The target is a DUF2285 domain-containing protein from Mesorhizobium.

Target sequence: MPNKASAVSTHVPWSGHLTAYDREHQPIFLMLLQAWFEEAGVEEMAEILGIDPWEEPVRARDAVRSHLDRLVWQLLTTGLFKD

Starting antibody Fv, with the heavy and light chains each numbered sequentially: VH: QVQLVQSGAEVKKPGSSVKVSCKASGGTFSNYVVGWVRQAPGQGLEWVGSVAPESGNTNYARKFQGRVTITADKSSNIAYMELTSLRFEDTAVYYCARNFLDEEYGDRYLRPLPFGVWGQGTTVTVSS VL: QSALTQPPSASGSPGQSVTISCTGTYNKKAQGILVSWYQQHAGKVPKLMIFEVSERPSGVPDRFSGSKSGNTASLTVSGLQAEDEADYYCSSFDIRRGQSVFGGGTKLTVL

Predicted structure:
Amino acid sequence: MPNKASAVSTHVPWSGHLTAYDREHQPIFLMLLQAWFEEAGVEEMAEILGIDPWEEPVRARDAVRSHLDRLVWQLLTTGLFKD
Amino acid sequence: QVQLVQSGAEVKKPGSSVKVSCKASGGTFSNYVVGWVRQAPGQGLEWVGSVAPESGNTNYARKFQGRVTITADKSSNIAYMELTSLRFEDTAVYYCARNFLDEEYGDRYLRPLPFGVWGQGTTVTVSS
Amino acid sequence: QSALTQPPSASGSPGQSVTISCTGTYNKKAQGILVSWYQQHAGKVPKLMIFEVSERPSGVPDRFSGSKSGNTASLTVSGLQAEDEADYYCSSFDIRRGQSVFGGGTKLTVL
Repeated sequence: MPNKASAVSTHVPWSGHLTAYDREHQPIFLMLLQAWFEEAGVEEMAEILGIDPWEEPVRARDAVRSHLDRLVWQLLTTGLFKD
Repeated sequence: QVQLVQSGAEVKKPGSSVKVSCKASGGTFSNYVVGWVRQAPGQGLEWVGSVAPESGNTNYARKFQGRVTITADKSSNIAYMELTSLRFEDTAVYYCARNFLDEEYGDRYLRPLPFGVWGQGTTVTVSS
Repeated sequence: QSALTQPPSASGSPGQSVTISCTGTYNKKAQGILVSWYQQHAGKVPKLMIFEVSERPSGVPDRFSGSKSGNTASLTVSGLQAEDEADYYCSSFDIRRGQSVFGGGTKLTVL
């Protein structure tokens, strides 16, 4: 369980391999995956990332997009989170 | 400028198998996902499955599970799709495609879902 | 079998604008920000025109634009030209099934 909204990037560092960012934020990616299964909106996902979607709507959208792209990459390339 | 070059057209009988190849030229599959998309005559695009060549991880459409095997040889930059127990409705053009790395804004940002590079397609005809 | 619904056809005259819709249960939520659009001329391979709702890859003219409202993503082709006559497909990801999905396609006719 994350103690606080960890220092998430608006744009996830990209690599073709798992990164330190991926490992450090794995609980957040799991929360995003669960939220996605439950059909959460961009605002709910931004809150998971520790971003207020009403105060910073552009940053929230960009961060959600970036993290969802990274999550999809993790799902397609590594089999991580397959159940 | 990467190009995906696929193997030639195939004519197959029902119950047989086909294996289509897809080779990257002028680039690589390394750190990408290779998808396979088919299109029956007069029909729309249908996703078949994907492989990540680096890890070998695959994902298949439910419709094809049990009949499709998608593989990749990362050292040769060749991906393969094999479809078994062929049926008449498997007659289609089969495309390979690679996902999209957006480098235009100085930001090497992978877009894992959009297919930015496509092979020329391989026609597979199932007839008796 | 597609979770994404498109009209089977659309048409417009040269110089006009046409909007093609893509409606699905997944477009109205966060996954709807990952919608792509492809153009396919008869006998040709598909081409990525729009990704992430509204982004254009290099080389795609700005008269192609994308948007989203509610459960509907839209591709708008403005200043229609004869070469825009093609089939157009939207695409997204079905997280519950772990699968990419395509819409059924829209045949755009330039009159």

All structures and binding outcomes here were computed rather than measured.

The first step swapped heavy Asn59 to Tyr and light Glu52 to Asp, for a large predicted loss. Heavy Asn59 had grazed target Leu75, Leu76 and Lys82, while light Glu52 had formed a salt bridge with target Arg65. A shorter acid might not reach that partner, but the variant could not be placed reliably, so the cause stayed unclear.

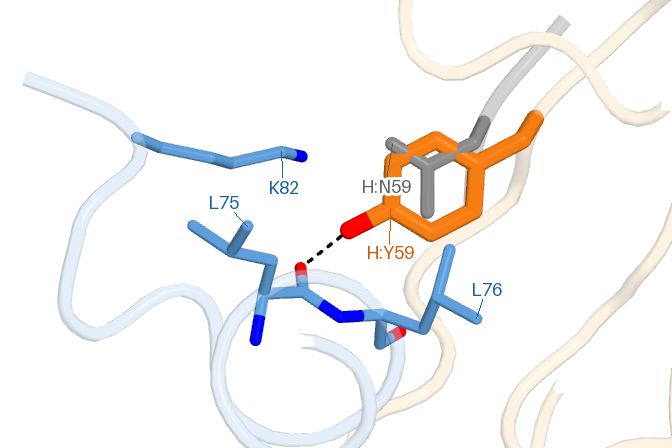
Heavy Asn59 to Tyr near target Leu75, Leu76 and Lys82, with the old side chain gray, the new one orange and target residues blue. Throughout, dashed lines are the polar contacts of just the one model drawn; the text counts only contacts that most of the models share.

Heavy Leu110 to Gln with light Gln31 to Asp was predicted to be advantageous and became the running best. In heavy CDR-H3, Gln110 lay against target Trp14 as the leucine had. In light CDR-L1, Asp31 gave up the glutamine's packing on target Trp36. These contacts did not explain the gain.

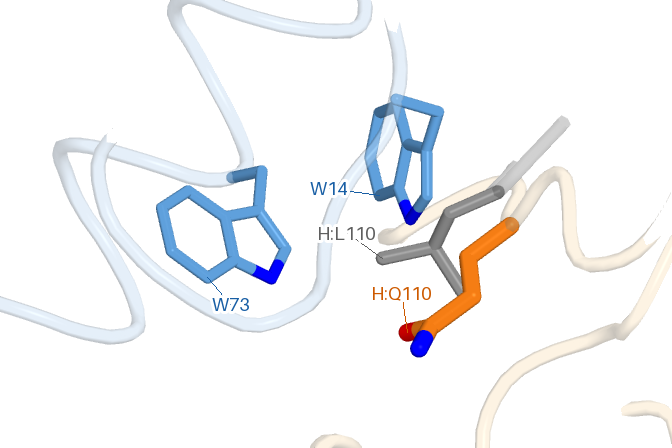
Heavy Leu110 to Gln beside target Trp14 and Trp73.

Next came heavy Ser55 to Arg and heavy Tyr109 to Ser, which made binding far less likely, by the model. Heavy Ser55 had hydrogen-bonded to the backbone of target Thr77, which the long arginine only brushed. Heavy Ser109 was probably too small to replace the tyrosine against target Trp14, and neighboring heavy Gln110 lost that tryptophan too.

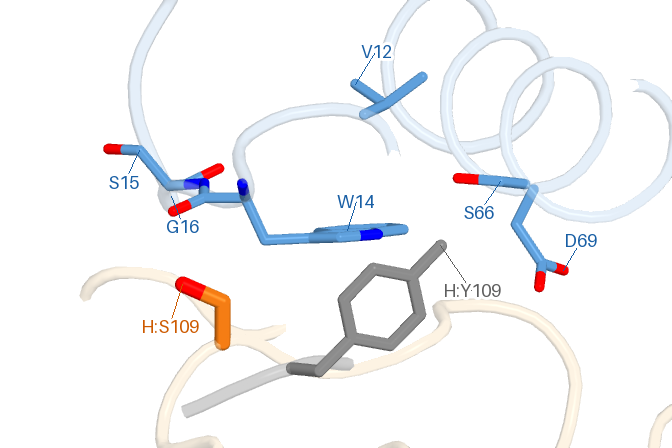
Heavy Tyr109 to Ser, with target Trp14, Ser66 and Asp69 among the residues shown.

Swapping heavy Glu54 to Tyr, Thr58 to Arg and Tyr109 to Trp was predicted to be severely damaging. Heavy Tyr54 kept the packing on target His17, and heavy Arg58 bonded through its backbone to target Lys82. Heavy Trp109, however, left target Trp14 for His11 and Ser66. As with serine at this position, leaving Trp14 may have been costly.

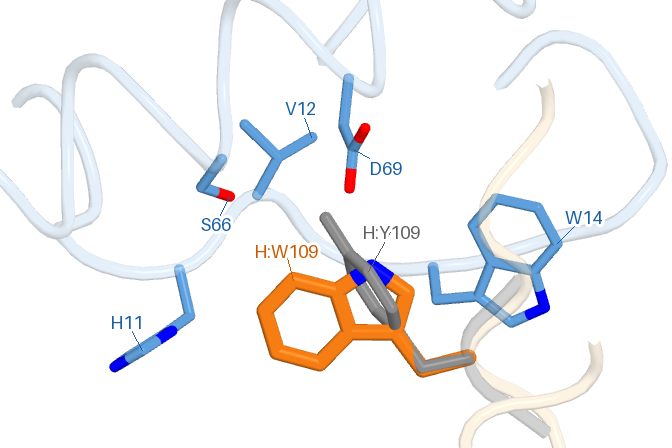
Heavy Tyr109 to Trp near target His11, Trp14 and Ser66.

Heavy Pro112 to Asp and light Leu34 to Gln together brought a large predicted loss. The proline had sat against target Asp69, Val72 and Trp73, and the leucine against target Trp36. Heavy Asp112 met target Trp14 instead, light Gln34 made only faint contact, and heavy Arg111 lost its salt bridge to target Asp69. Polar groups probably suited this largely hydrophobic surface poorly, especially an acid introduced near another acid.

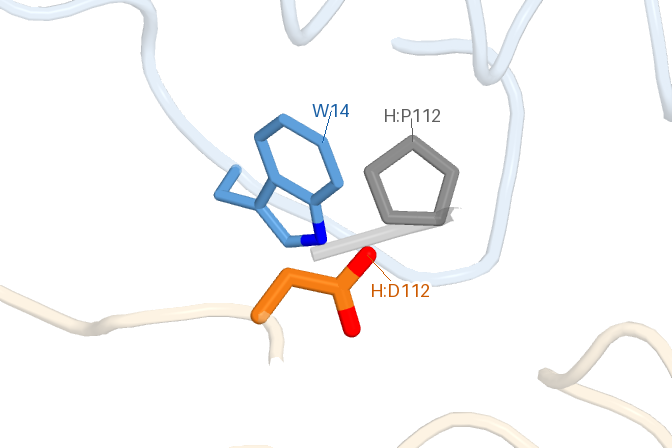
Heavy Pro112 to Asp with target Trp14, the old binder overlaid on the new pose.

The step pairing heavy Asn31 to Leu with heavy Tyr109 to Leu was predicted to be tolerated, leaving the running best unchanged. Heavy Leu31 packed on target Gly16 and His17, without the asparagine's hydrogen bond to the latter. Heavy Leu109 stayed on target Trp14, unlike serine or tryptophan, suggesting that this contact mattered more than having an aromatic ring.

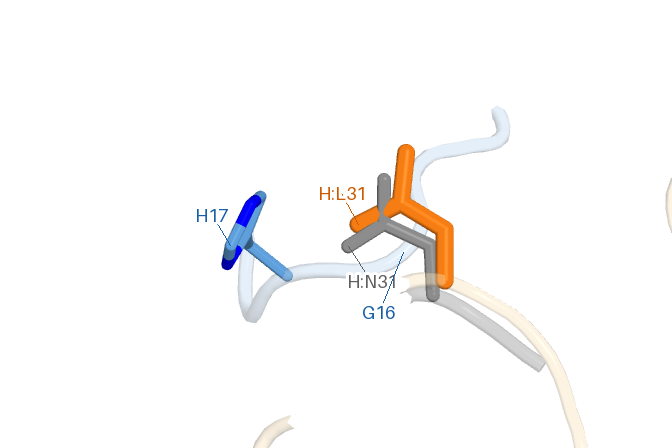
Heavy Asn31 to Leu beside target Gly16 and His17.

With light Leu34 to Phe and light Ile95 to Val, the model found binding more likely, and both swaps entered the running best. Light Phe34 kept target Trp36 and also reached Leu68, Asp69 and Val72, plausibly filling space between the target's helices. In CDR-L3, the smaller light Val95 held target Trp36 and Phe37 but released Leu33 and Leu75. Light Asp31 also gained a hydrogen bond to target Trp36, and light Lys28 a salt bridge to target Glu39.

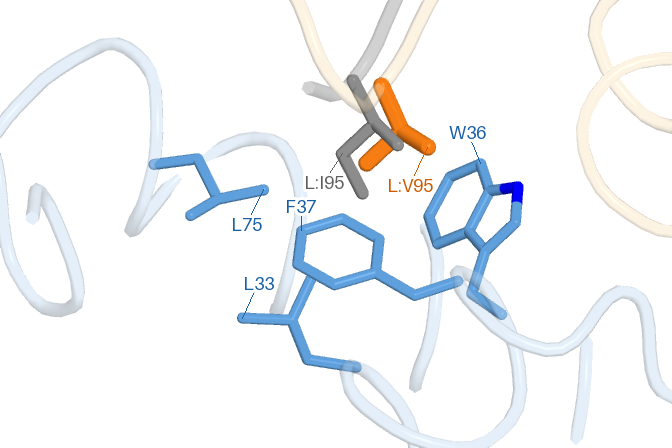
Light Ile95 to Val among target Leu33, Trp36, Phe37 and Leu75.

A predicted loss followed heavy Arg111 to Ser and light Ser54 to Tyr. Light position 54 had no lasting target contact in either form. The likelier cause was heavy Ser111, short and uncharged, which could not keep the arginine's salt bridge to target Asp69. Heavy Tyr105 and Tyr109 also let go of target His11 and Trp14, respectively.

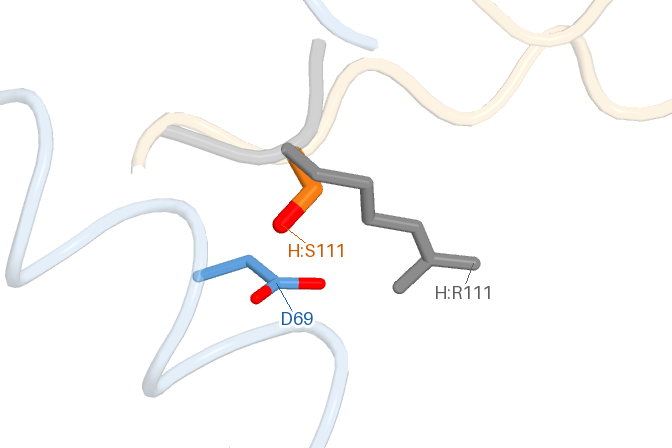
Heavy Arg111 to Ser near target Asp69.

The next step combined heavy Asn57 to Arg, heavy Thr58 to Leu and light Asp31 to Pro, and was predicted to be damaging. In CDR-H2, heavy Asn57 had hydrogen-bonded to target Lys82 and the Leu76 backbone. Arginine bonded to the target Thr78 backbone instead, but brought a positive charge close to Lys82, a likely penalty. Heavy Leu58 lost a backbone bond to that lysine, and light Pro31 traded the hydrogen bond with target Trp36 for packing on Val42.

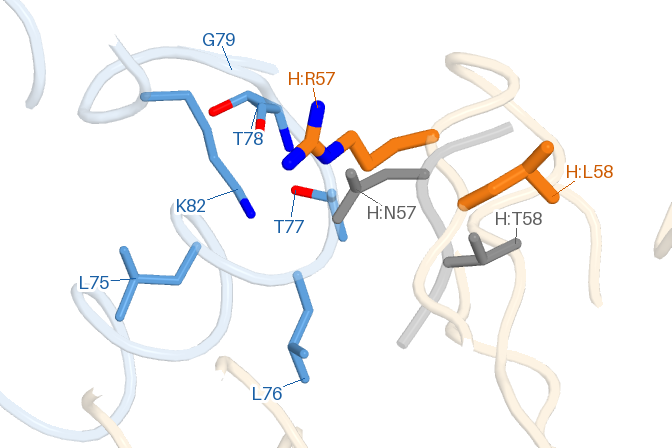
Heavy Asn57 to Arg and Thr58 to Leu near target Leu76, Thr77, Thr78 and Lys82.

Light Lys29 to Leu, Asp31 to Phe and Ile33 to Asn left the design much less likely to bind, by the model. Light Leu29 lost the lysine's contact with target Ala40 and Gly41, and light Phe31 could not replace the hydrogen bond to target Trp36. Light Asn33 still lay against target Arg65. Added hydrophobic side chains seemed of little use when they found nothing to pack on.

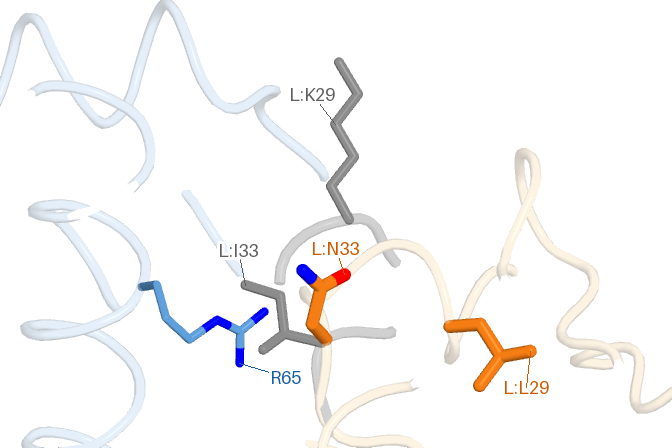
Light Lys29 to Leu and Ile33 to Asn with target Arg65, the old binder overlaid on the new pose.

Swapping heavy Ala52 to Val and heavy Asn57 to Gly gave a predicted loss. The valine extended the alanine's packing from target Thr77 to Leu76. Glycine, having no side chain, dropped the asparagine's hydrogen bonds to target Leu76 and Lys82, which probably outweighed the extra packing.

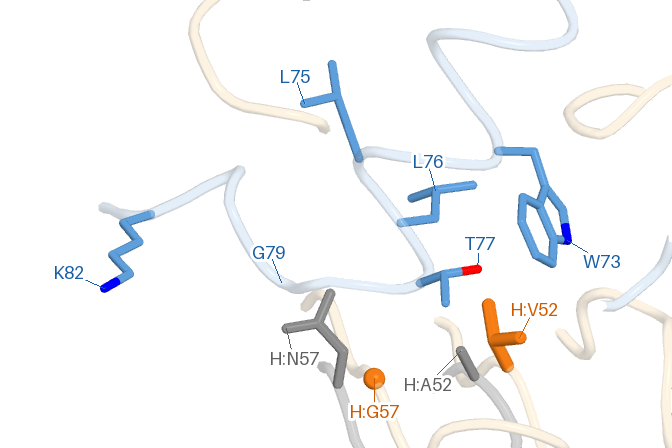
Heavy Asn57 to Gly and Ala52 to Val near target Leu76, Thr77 and Lys82.

Heavy Asn59 to Pro plus heavy Tyr105 to Leu was predicted to be strongly damaging. Heavy position 59 remained peripheral, though proline may have strained its backbone. Heavy Tyr105 had both packed on and hydrogen-bonded to target His11, and leucine did neither. Heavy Tyr109 also lost its hold on target Trp14 and Asp69.

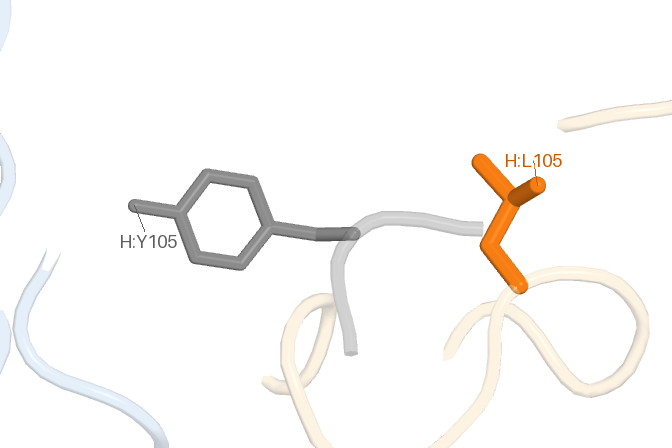
Heavy Tyr105 to Leu, with the old binder overlaid on the new pose and no target residue near enough to draw.

After heavy Tyr105 to Met and light Phe34 to Tyr, binding was less likely, by the model. Methionine, like leucine, failed to engage target His11. Light Tyr34 kept most of the phenylalanine's packing and added hydrogen bonds to target Leu68 and Asp69. Either those bonds did not make up for the lost histidine contact, or burying a hydroxyl carried its own cost.

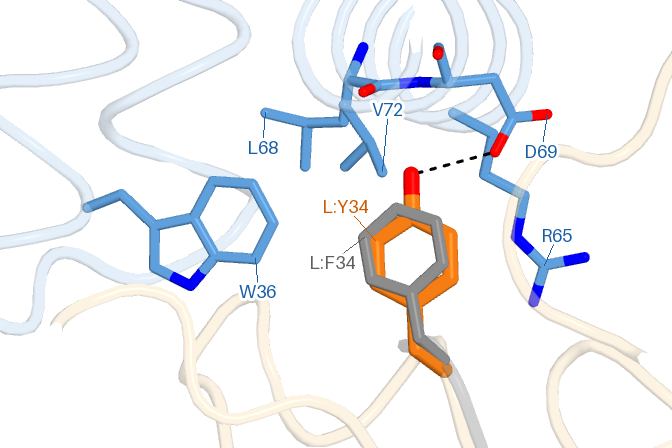
Light Phe34 to Tyr among target Trp36, Leu68, Asp69 and Val72.

The swaps heavy Ser55 to Asn, light Phe34 to Ile and light Ser54 to Gly produced a large predicted loss. Heavy Asn55, like the earlier arginine, lost the serine's bond to the target Thr77 backbone. Light Ile34 left target Trp36 and only skimmed Leu68, Asp69 and Val72, suggesting that hydrophobicity needed the right reach and shape. Light position 54 again stayed clear of the target.

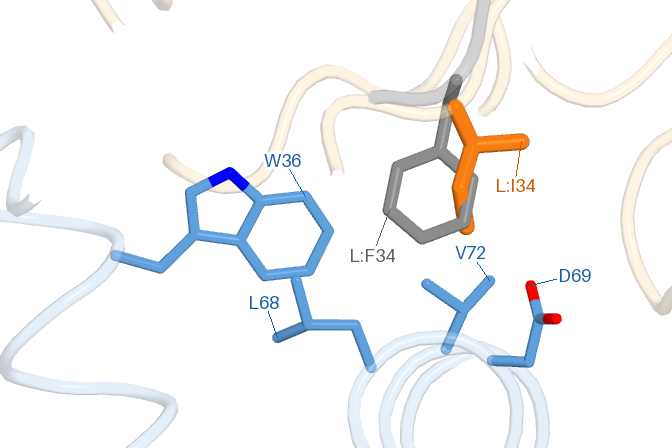
Light Phe34 to Ile near target Trp36, Leu68, Asp69 and Val72.

Heavy Tyr105 to Arg with heavy Arg111 to Glu was predicted to be damaging. Arginine also failed to hold target His11, while heavy Glu111 replaced the salt bridge to target Asp69 with a pairing of like charges. Together with the serine variant, this pointed to a preference for positive charge at heavy 111.

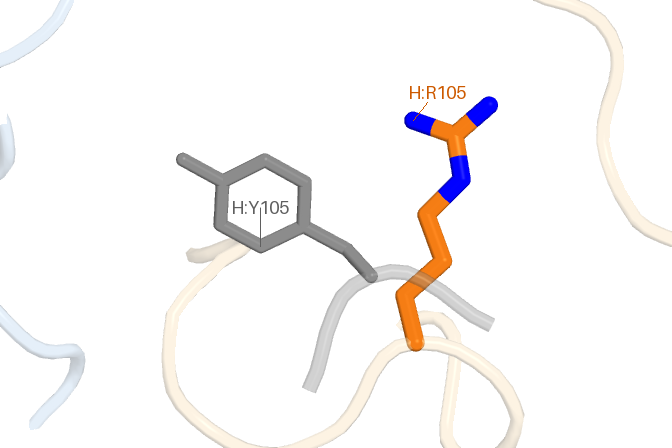
Heavy Tyr105 to Arg, with the old binder overlaid on the new pose and no target residue within drawing range.

Light Val95 to Trp and light Arg96 to Ile made binding far less likely, by the model. The tryptophan spread beyond target Trp36 and Phe37 to Leu33, Leu71, Val72 and Leu75, but the isoleucine lost the arginine's hydrogen bond to the Phe37 backbone. Heavy Ser55, Asn57 and Tyr105 lost hydrogen bonds as well, so the bulky ring may have shifted the whole antibody.

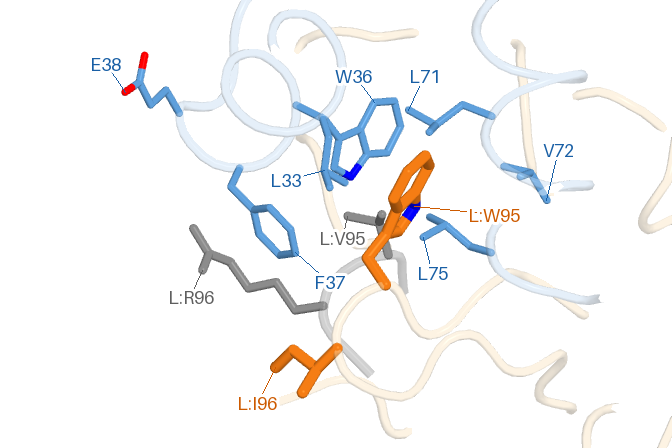
Light Val95 to Trp and Arg96 to Ile near target Leu33, Trp36, Phe37 and Leu75.

Heavy Asn57 to Tyr, heavy Pro114 to Ala and light Gly98 to Arg gave a predicted gain and became the running best. Heavy Tyr57 lay along target Leu76 through Gly79 and kept a hydrogen bond to Lys82, offering reach without arginine's charge. Light Arg98, where glycine had hardly met the target, packed on target Leu75 and bonded to the backbones of Leu75 and Phe81. Heavy position 114 made no stable contact either way, and no swap could be credited alone.

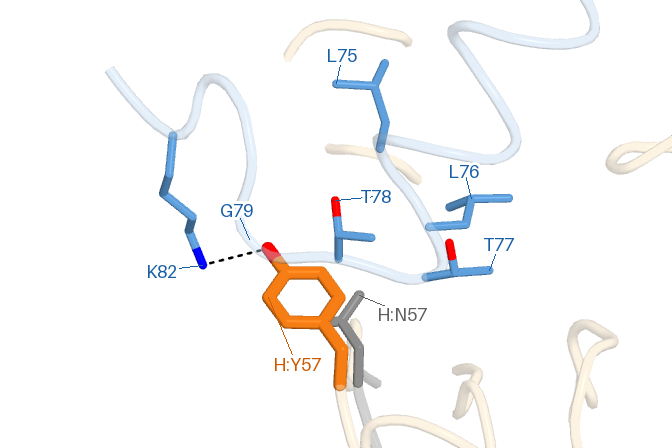
Heavy Asn57 to Tyr along target Leu76, Thr77, Thr78, Gly79 and Lys82.

That design was the overall best, with a confidently modelled interface and a large predicted gain over the start. It carried heavy Tyr57, Gln110 and Ala114, and light Asp31, Phe34, Val95 and Arg98.

Final sequence: VH: QVQLVQSGAEVKKPGSSVKVSCKASGGTFSNYVVGWVRQAPGQGLEWVGSVAPESGYTNYARKFQGRVTITADKSSNIAYMELTSLRFEDTAVYYCARNFLDEEYGDRYQRPLAFGVWGQGTTVTVSS VL: QSALTQPPSASGSPGQSVTISCTGTYNKKADGIFVSWYQQHAGKVPKLMIFEVSERPSGVPDRFSGSKSGNTASLTVSGLQAEDEADYYCSSFDVRRRQSVFGGGTKLTVL

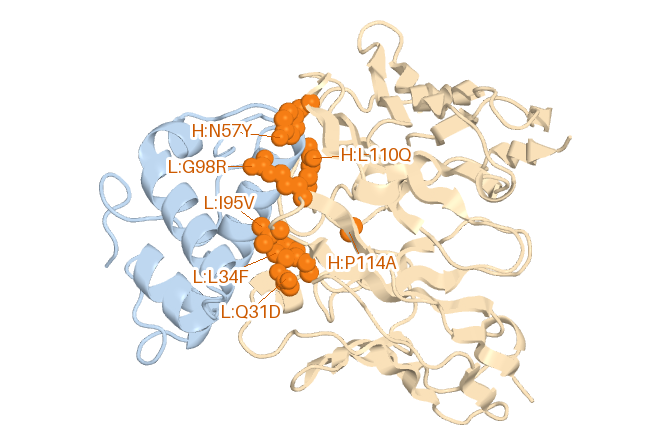
The final complex, with the target pale blue, the binder pale orange and side chains changed from the start as orange spheres.

The predictions favored well-fitted hydrophobic cover for target Trp36, Phe37, Leu68, Val72 and Trp73: phenylalanine at light 34, a compact side chain at light 95 and proline at heavy 112. They also favored complementary charges, with heavy Arg111 facing target Asp69 and light Glu52 facing target Arg65.

Around that core, the preferred designs kept heavy Tyr105 on target His11, tyrosine or leucine at heavy 109 on target Trp14, and light Asp31 bonded to target Trp36. Heavy Tyr57 covered target Leu76 through Gly79, while heavy Ser55 and light Arg96 and Arg98 bonded to the target's backbone. Since swaps were always tested in groups, these preferences remained inferences. The model disfavored designs that introduced like charges beside target Asp69 or Lys82, put polar residues in place of core packing, or added bulk while losing established hydrogen bonds.